# A minibinder against a MarR family transcriptional regulator

The target was a MarR family transcriptional regulator from Nitrobacteraceae.

Target sequence: MTETTTAFLLTHNEMMLTRRALGLEHGNSVNRNHVACHATGSDIEVAGRLEGKGYMVRDPSRDYGSMRVFCVTAAGAKALGKRLPAAFVFTPAIAA

Starting binder: SKEVIELFLNEGEKFVPKPRKDEDDFIDLMAQWFSSKTGISEKKAAEAMKLYIRLAEEGKLSPEEMKKIVREYLSQ

Computed backbone of the complex, before any changes:
Amino acid sequence: MTETTTAFLLTHNEMMLTRRALGLEHGNSVNRNHVACHATGSDIEVAGRLEGKGYMVRDPSRDYGSMRVFCVTAAGAKALGKRLPAAFVFTPAIAA
Amino acid sequence: SKEVIELFLNEGEKFVPKPRKDEDDFIDLMAQWFSSKTGISEKKAAEAMKLYIRLAEEGKLSPEEMKKIVREYLSQ
């Protein structure tokens, strides 16, 4: 119990949101990399904390109305004990 | 819950005035979010949003009439 684990790197809500983003609610393998949060809901605050920890990054190219999209970083996947496959790495748009 | 259904339908109303190339992306994101809040499958949530958008494309119903139809679909 005193050993460092994924649970000590992430709160319960952070773990659940990260798992949702990677599609891990429905299987054991990473099968996507995005989570949609409503701007007025509690999940947006959880996503913001994950972003502050370097575990998520916002994807503003997918803003629709009040919906905000976040993607998991390689560090965020590692915090769950998962490796982020190259196919699901999010690459932010390069500013000109 | 009823509040989550209303947020879902209101985002649909903001999204339509007409079909756009990003419609499939919008539907996917709304389905993921709605499913996470309600437990309704992502597939059914996606079909509900597609239904709203198709009704809006027909142009025969008010937003409130379209929302009522989609609420009934989601209640099945």
């Amino acid at each position: 119990m005193t050993e460092t684990t994924t649970a000590f790197l992430l709160t319960h809500n952070e773990m659940m949101l990260t798992r949702r983003a990677l599609g891990l609610e429905h299987g054991n393998s990473v099968n996507r990399n995005h989570v949609a949060c409503h701007a007025t809901g509690s999940d947006i605050e959880v996503a913001g904390r994950l972003e502050g920890k370097g575990y998520m990054v916002r994807d503003p190219s997918r803003d629709y109305g009040s919906m905000r999209v976040f993607c998991v970083t390689a560090a965020g996947a590692k915090a769950l004990g998962k490796r982020l496959p190259a196919a699901f790495v999010f690459t932010p748009a390069i500013a000109a | 819950s009823k509040e989550v259904i209303e947020l879902f339908l209101n985002e649909g109303e903001k999204f339509v005035p007409k079909p756009r190339k990003d419609e499939d992306d919008f539907i996917d994101l709304m389905a993921q979010w709605f499913s996470s809040k309600t437990g309704i499958s992502e597939k059914k949530a996606a079909e509900a949003m597609k239904l709203y958008i198709r009704l809006a494309e027909e142009g025969k119903l008010s937003p409130e009439e379209m929302k009522k139809i989609v609420r009934e679909y989601l209640s099945q």

Every structure and every change in binding described here was predicted, and none was measured.

## 1. D25E/Q32L

The D25E/Q32L mutant was predicted to bind less avidly than the baseline, our starting design. On the binder's second helix, Glu25 kept the aspartate's salt bridge to target Arg62 and hydrogen bond to target Tyr64. Leu32, however, lacked the amide with which glutamine had bonded to the backbone of target His34 and Ala36. That looked the likelier cost, and we kept the baseline.

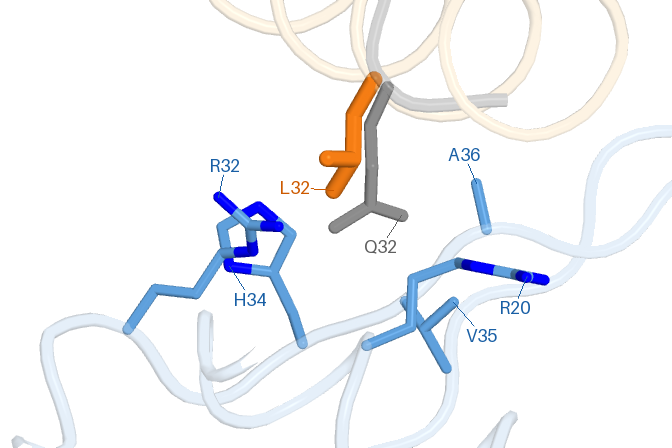
Q32L beside target Arg32, His34, Val35 and Ala36, with the old side chain gray, the new one orange and the target's residues blue. Throughout, dashed lines are the polar contacts of just the one model drawn; some don't hold up in repeat predictions, and the text doesn't count them.

## 2. L29F/S36K

For L29F/S36K, computed affinity fell far below the baseline. Binder Leu29 had nestled among target His34, Ala36, Arg62, Tyr64 and Val69, while binder Ser36 lay against target Arg20. The mutant had no reliable bound structure, so we could only suspect that the ring crowded its site or that lysine repelled the arginine.

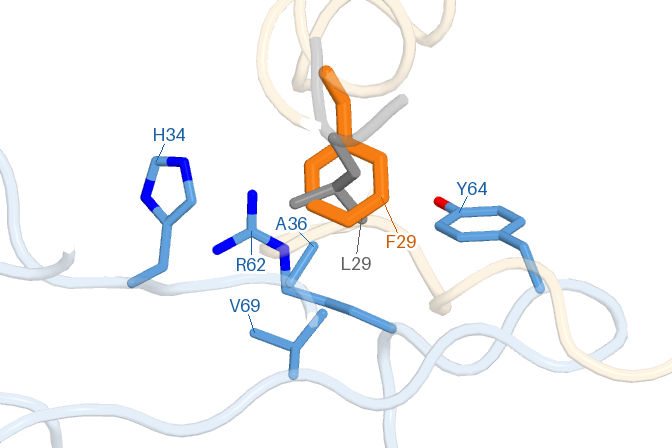
L29F laid onto the earlier design's pose, among target His34, Ala36, Arg62, Tyr64 and Val69.

## 3. D22N/K37H

With D22N/K37H, the binder likely ranked alongside the baseline. Asn22, in the loop before the second helix, rested on target Tyr64 as aspartate had. Binder His37 only grazed target Asp43, where lysine had made a salt bridge, so that bridge seemed dispensable. The baseline stayed unchanged.

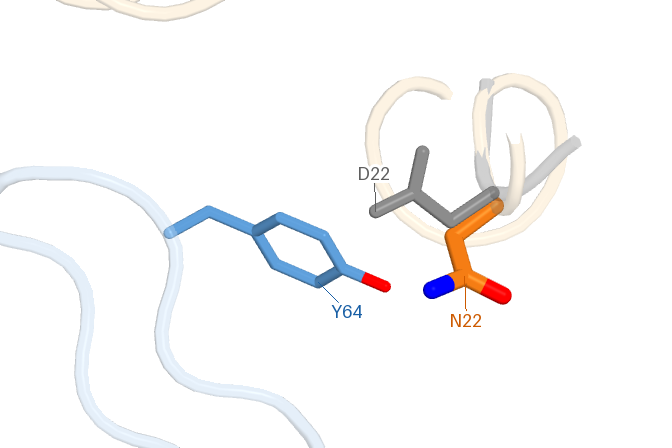
D22N next to target Tyr64.

## 4. F15W/M30R/S36V

Had we adopted F15W/M30R/S36V, the target would be expected to be held far more weakly. Binder Trp15 and Val36 largely gave up their predecessors' contacts with target Tyr64 and Arg20, respectively. Binder Met30 had covered target Met67, but arginine lay against Tyr64 instead. The binder shifted, and its Glu11 let go of target His38. No single mutation could be blamed.

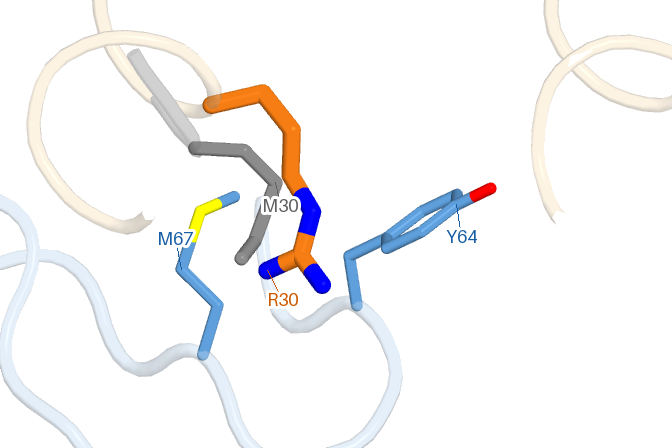
M30R with target Tyr64 and Met67.

## 5. D25W/Q32A/S36E

The D25W/Q32A/S36E mutant was predicted to bind far less avidly than the baseline, and no convincing complex emerged. Tryptophan could not replace the salt bridge to target Arg62, nor alanine the hydrogen bonds to the target's backbone. A glutamate near target Arg20 might have sounded attractive, but it did not rescue this combination.

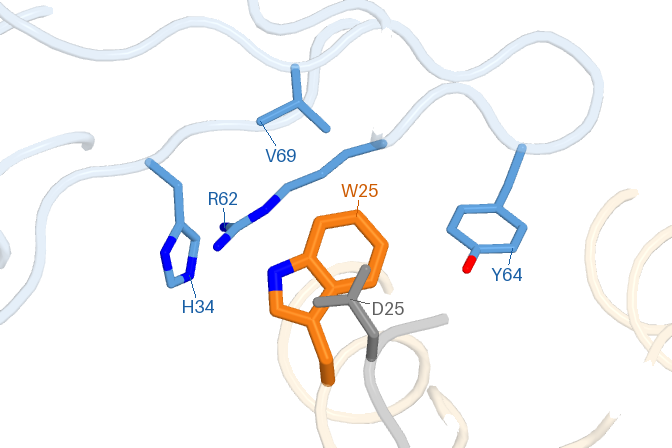
D25W with target His34, Arg62, Tyr64 and Val69.

## 6. E11N/L29Y

For E11N/L29Y, modelled affinity dropped steeply, and the binder's placement became uncertain. Glu11, on its first helix, had hydrogen-bonded to target His38 and Ser66 and leaned on Met67. The shorter, neutral asparagine may have failed to span those partners, while tyrosine again put a large ring where binder Leu29 had fitted.

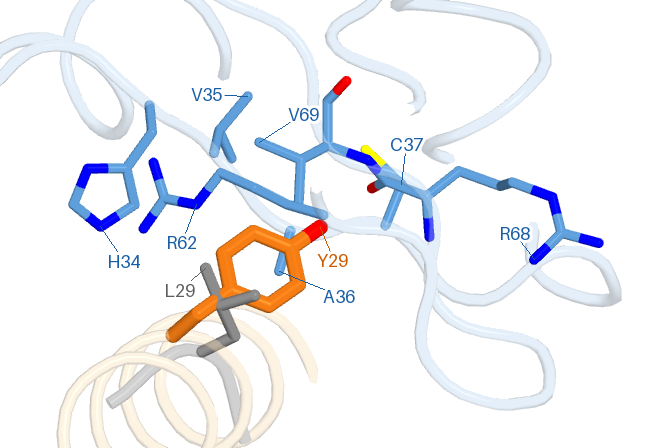
L29Y laid onto the earlier design's pose, near target His34, Ala36, Arg62 and Val69.

## 7. F26W/Q32W

With F26W/Q32W, the binder likely ranked far below the baseline. Its Phe26 had packed against target Tyr64, and its Gln32 had reached the target's backbone. With no dependable structure to inspect, we could only infer that the tryptophans were too bulky or that the glutamine's bonds were missed.

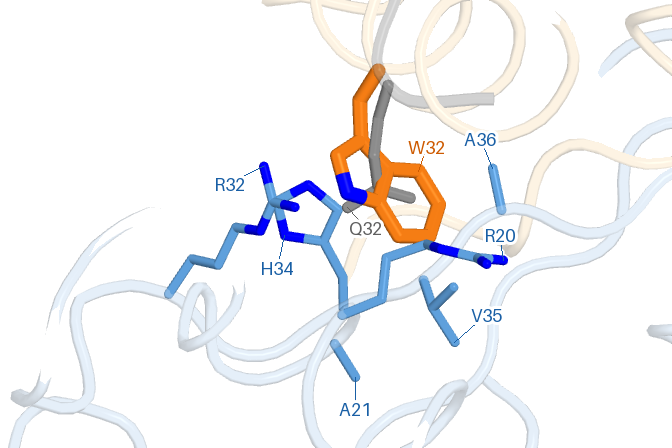
Q32W laid onto the earlier design's pose, near target Arg32, His34, Val35 and Ala36.

## 8. L7M/D22N/E57K

On adopting L7M/D22N/E57K, the binder was predicted to hold the target more tightly. Leu7, on the first helix, had hardly reached target His38, whereas the longer, flexible methionine settled against it. Binder Asn22 only brushed target Tyr64, and position 57, on the third helix, made no lasting contact before or after. The new packing was a plausible explanation, though it was not tested alone. All three mutations entered the new baseline.

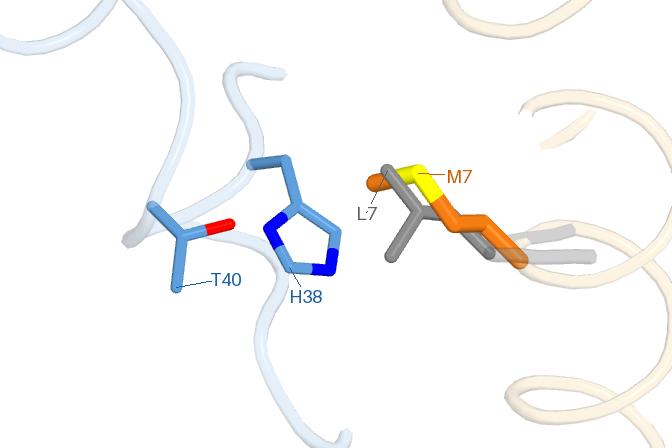
L7M beside target His38 and Thr40.

## 9. F26M/E42F

The F26M/E42F mutant was expected to bind far less avidly than this baseline. Binder Met26 still met target Tyr64, though without an aromatic ring. On the third helix, Phe42 abandoned the glutamate's salt bridge to target Arg32. Binder Phe15 also came off Tyr64, and binder Asp28 lost its hydrogen bond to target His34, so the damage apparently spread.

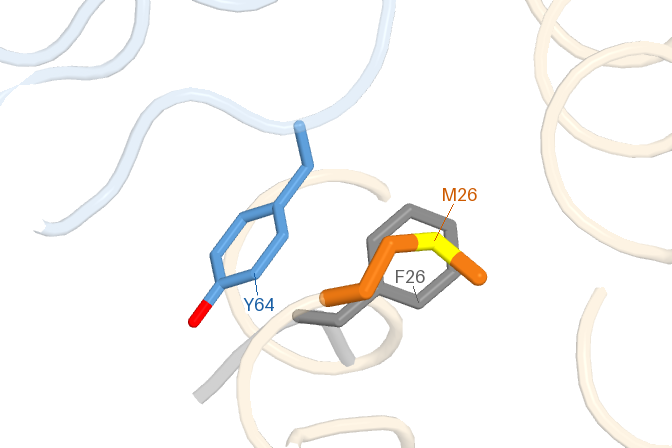
F26M next to target Tyr64.

## 10. D25R/E42D

For D25R/E42D, predicted affinity decreased sharply. Binder Arg25 set a positive charge beside target Arg62, turning an attraction into a probable repulsion. Binder Asp42 kept its negative charge but, being shorter than glutamate, scarcely reached target Arg32. Both salt bridges were gone, which suggested that charge and reach each mattered.

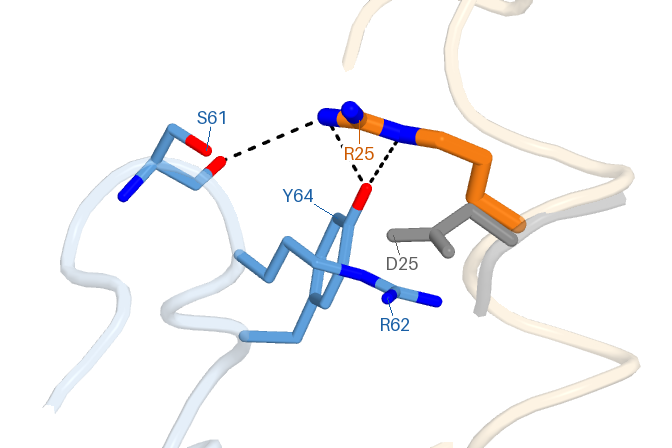
D25R with target Ser61, Arg62 and Tyr64.

## 11. V16T/K37H

With V16T/K37H, the binder likely ranked above the baseline. Here its His37 formed a hydrogen bond to target Asp43, replacing the lysine's salt bridge. Loop position 16 had no steady target contact as either valine or threonine. Since K37H had already appeared in a neutral pair, the contacts did not fully explain the gain; threonine may have helped indirectly. We carried both mutations forward.

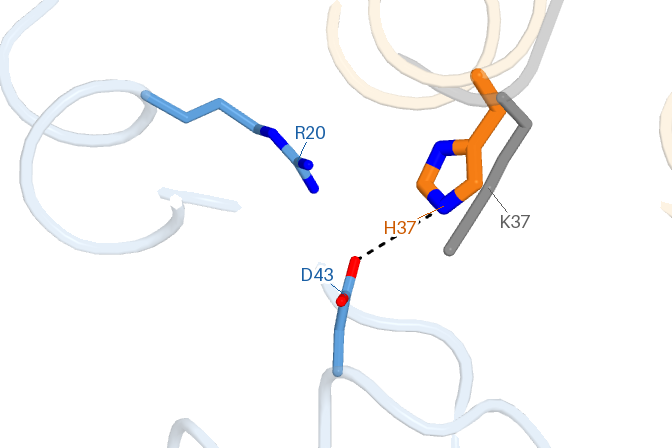
K37H with target Arg20 and Asp43.

## 12. F26N/L29K/E42D

Had we taken F26N/L29K/E42D, the predicted grip would have been far weaker than the new baseline's. No trustworthy complex was found. Polar side chains replaced the binder's hydrophobic contacts around target Tyr64, and lysine would probably have been partly buried near target Arg62. The acid facing target Arg32 was also shortened again.

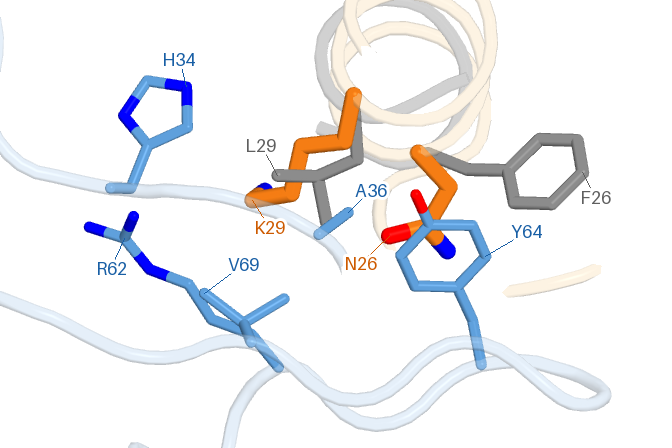
L29K and F26N with target His34, Ala36, Arg62, Tyr64 and Val69.

## 13. F26E/E42R

The F26E/E42R mutant was predicted to bind far less avidly than the baseline, and it too lacked a credible bound arrangement. Glutamate put a charge where a ring had met target Tyr64, while arginine reversed the charge facing target Arg32. Either could have been enough.

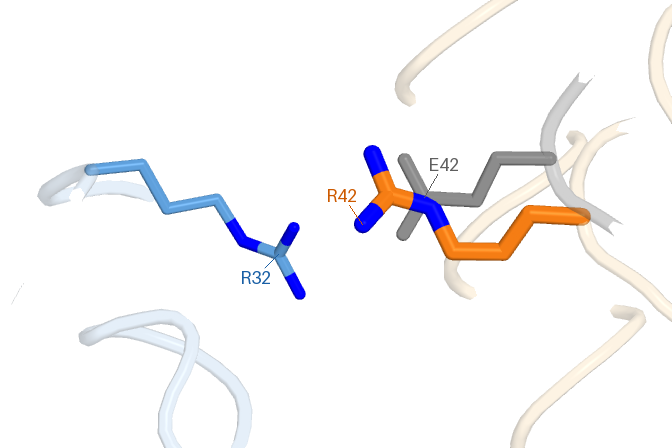
E42R with target Arg32.

## 14. E11P/K14Y/N22E

For E11P/K14Y/N22E, computed affinity fell a long way. Proline, which tends to disrupt helices, kept none of binder Glu11's contacts. Binder Tyr14 traded a hydrogen bond to target Ser66 for packing on target Tyr64, Gly65 and Met67, and binder Glu22 barely met Tyr64. The binder moved, pulling its Met7 off target His38 and its Phe15 off Tyr64. The new contacts evidently did not compensate.

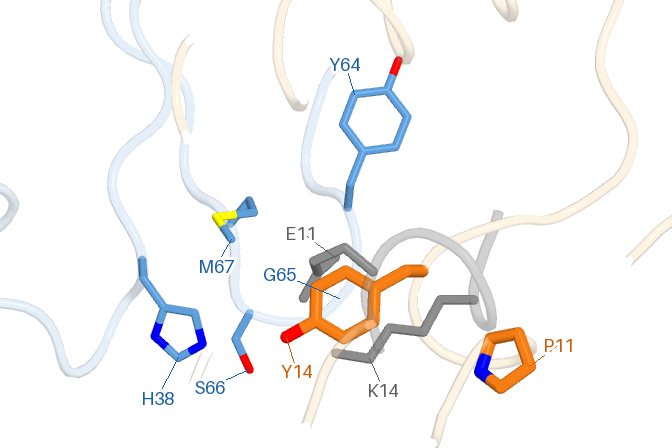
K14Y and E11P, with the old binder laid onto the new pose, near target His38, Tyr64, Gly65, Ser66 and Met67.

## 15. M7A/N22Y

With M7A/N22Y, the binder likely ranked below the baseline. Its Tyr22 packed on target Tyr64, as asparagine did in that baseline, but its Ala7 was too short to do more than graze target His38. This supported a role for methionine's reach, although the tyrosine could also have contributed to the loss.

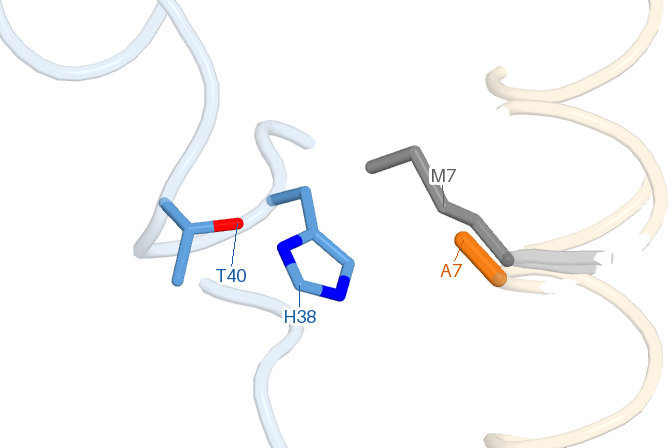
M7A beside target His38 and Thr40.

## 16. D25F/F26L/L29F

Had D25F/F26L/L29F been adopted, we would expect a far weaker hold on the target. The mutations removed the acid facing target Arg62, took a ring away from target Tyr64 and enlarged binder position 29. As with every earlier aromatic at 29, the binder could not be placed with confidence.

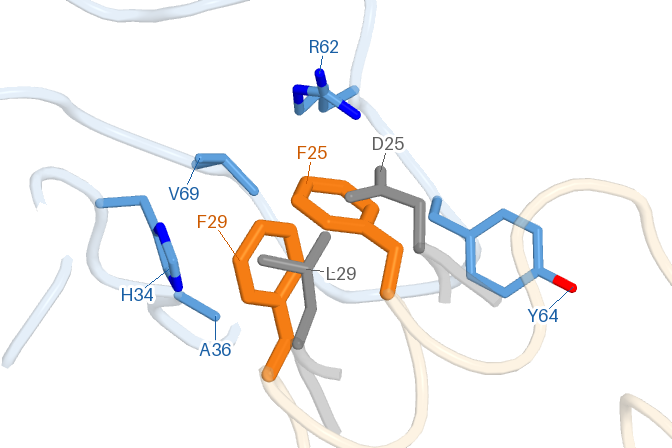
L29F and D25F with target His34, Ala36, Arg62, Tyr64 and Val69.

## 17. D25K/L29V

The D25K/L29V mutant was predicted to bind less avidly than the baseline. Binder Lys25 made little contact with target Arg62 or Tyr64. Binder Val29 lost target His34 and Arg62 but kept Ala36, Tyr64 and Val69 and picked up Met67. The complex survived, so a smaller aliphatic residue seemed easier to accommodate there than a ring or a charge.

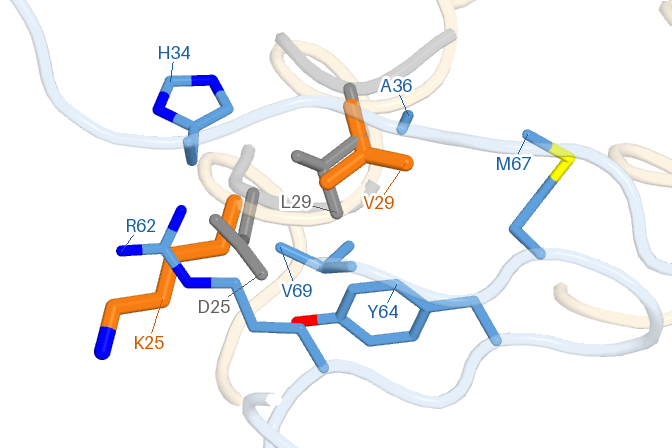
L29V and D25K with target His34, Ala36, Arg62, Tyr64, Met67 and Val69.

## 18. N22M/D25N

For N22M/D25N, modelled affinity decreased greatly. Binder Met22 packed on target Tyr64 and added a backbone hydrogen bond. Binder Asn25 still hydrogen-bonded to target Arg62, but the salt bridge was gone, and binder Leu29 slipped off target His34 and Arg62. Lost charge was only a partial explanation, since lysine at 25 had appeared in a mutant that suffered less.

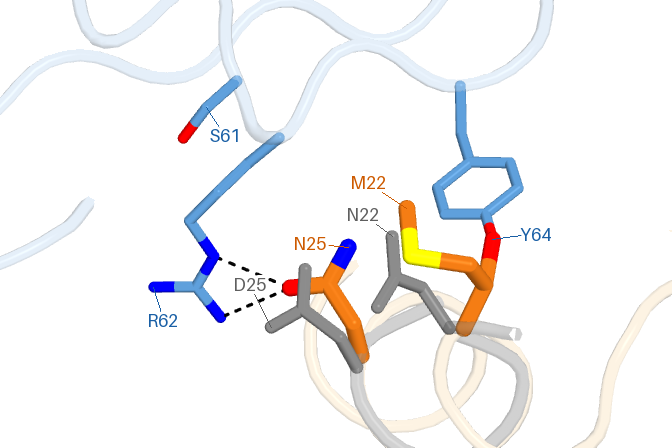
D25N and N22M with target Ser61, Arg62 and Tyr64.

## 19. D25L/Q32S

With D25L/Q32S, the binder likely ranked below the baseline. Its Leu25 packed against target His34 and Arg62 but offered neither a salt bridge nor a hydrogen bond. Its Ser32 bonded to target Arg32, yet seemed too short for the backbone that glutamine had reached. Binder Glu11 also lost target His38, and we kept the baseline.

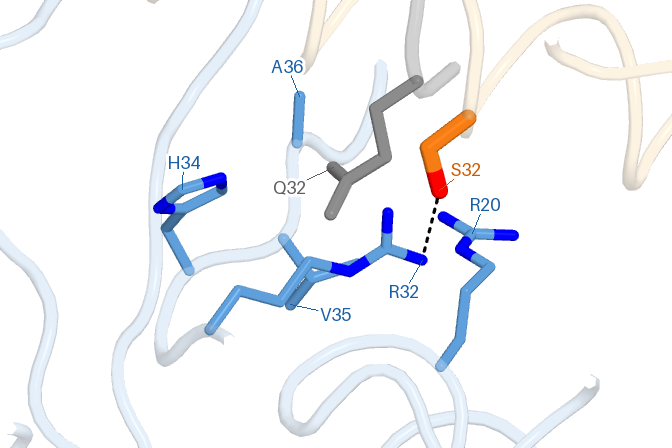
Q32S with target Arg20, Arg32, His34, Val35 and Ala36.

## What this target wanted

The best design came from mutant 11 and carried L7M/V16T/D22N/K37H/E57K. It was predicted to bind far better than the start, with a confidently modelled interface.

Final binder: SKEVIEMFLNEGEKFTPKPRKNEDDFIDLMAQWFSSHTGISEKKAAEAMKLYIRLAKEGKLSPEEMKKIVREYLSQ

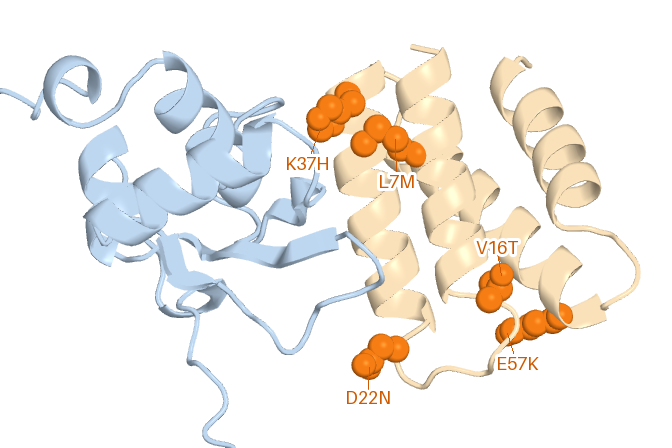
The whole final complex, with the target pale blue, the binder pale orange and the side chains that differ from the start as orange spheres.

Because mutations always came in groups, our lessons about single positions remained inferences. The predictions favored a hydrophobic core on the binder's second helix: Phe26 against target Tyr64, the medium-sized aliphatic Leu29 among target His34, Ala36, Arg62, Tyr64 and Val69, and Met30 over target Met67. Binder Phe15 added packing on Tyr64, and binder Trp33, never mutated, covered target Ala36, His38 and Met67.

Around that core, they favored polar side chains of the right length and charge. Binder Asp25 paired with target Arg62, and binder Glu42 with target Arg32. Binder Gln32 bonded to the backbone of target His34 and Ala36, binder Glu11 to target His38 and Ser66, and binder Lys14 to Ser66 as well. At the edges, the preferred design had a long, flexible Met7 on target His38, a small Ser36 by target Arg20 and His37 bonded to target Asp43.

The predictions argued against rings or charge at binder position 29, positive charges facing the target's arginines, and any tested replacement of binder Glu11, Asp25, Phe26, Gln32 or Glu42. Both predicted gains came from leaving those anchors in place and adjusting the residues around them.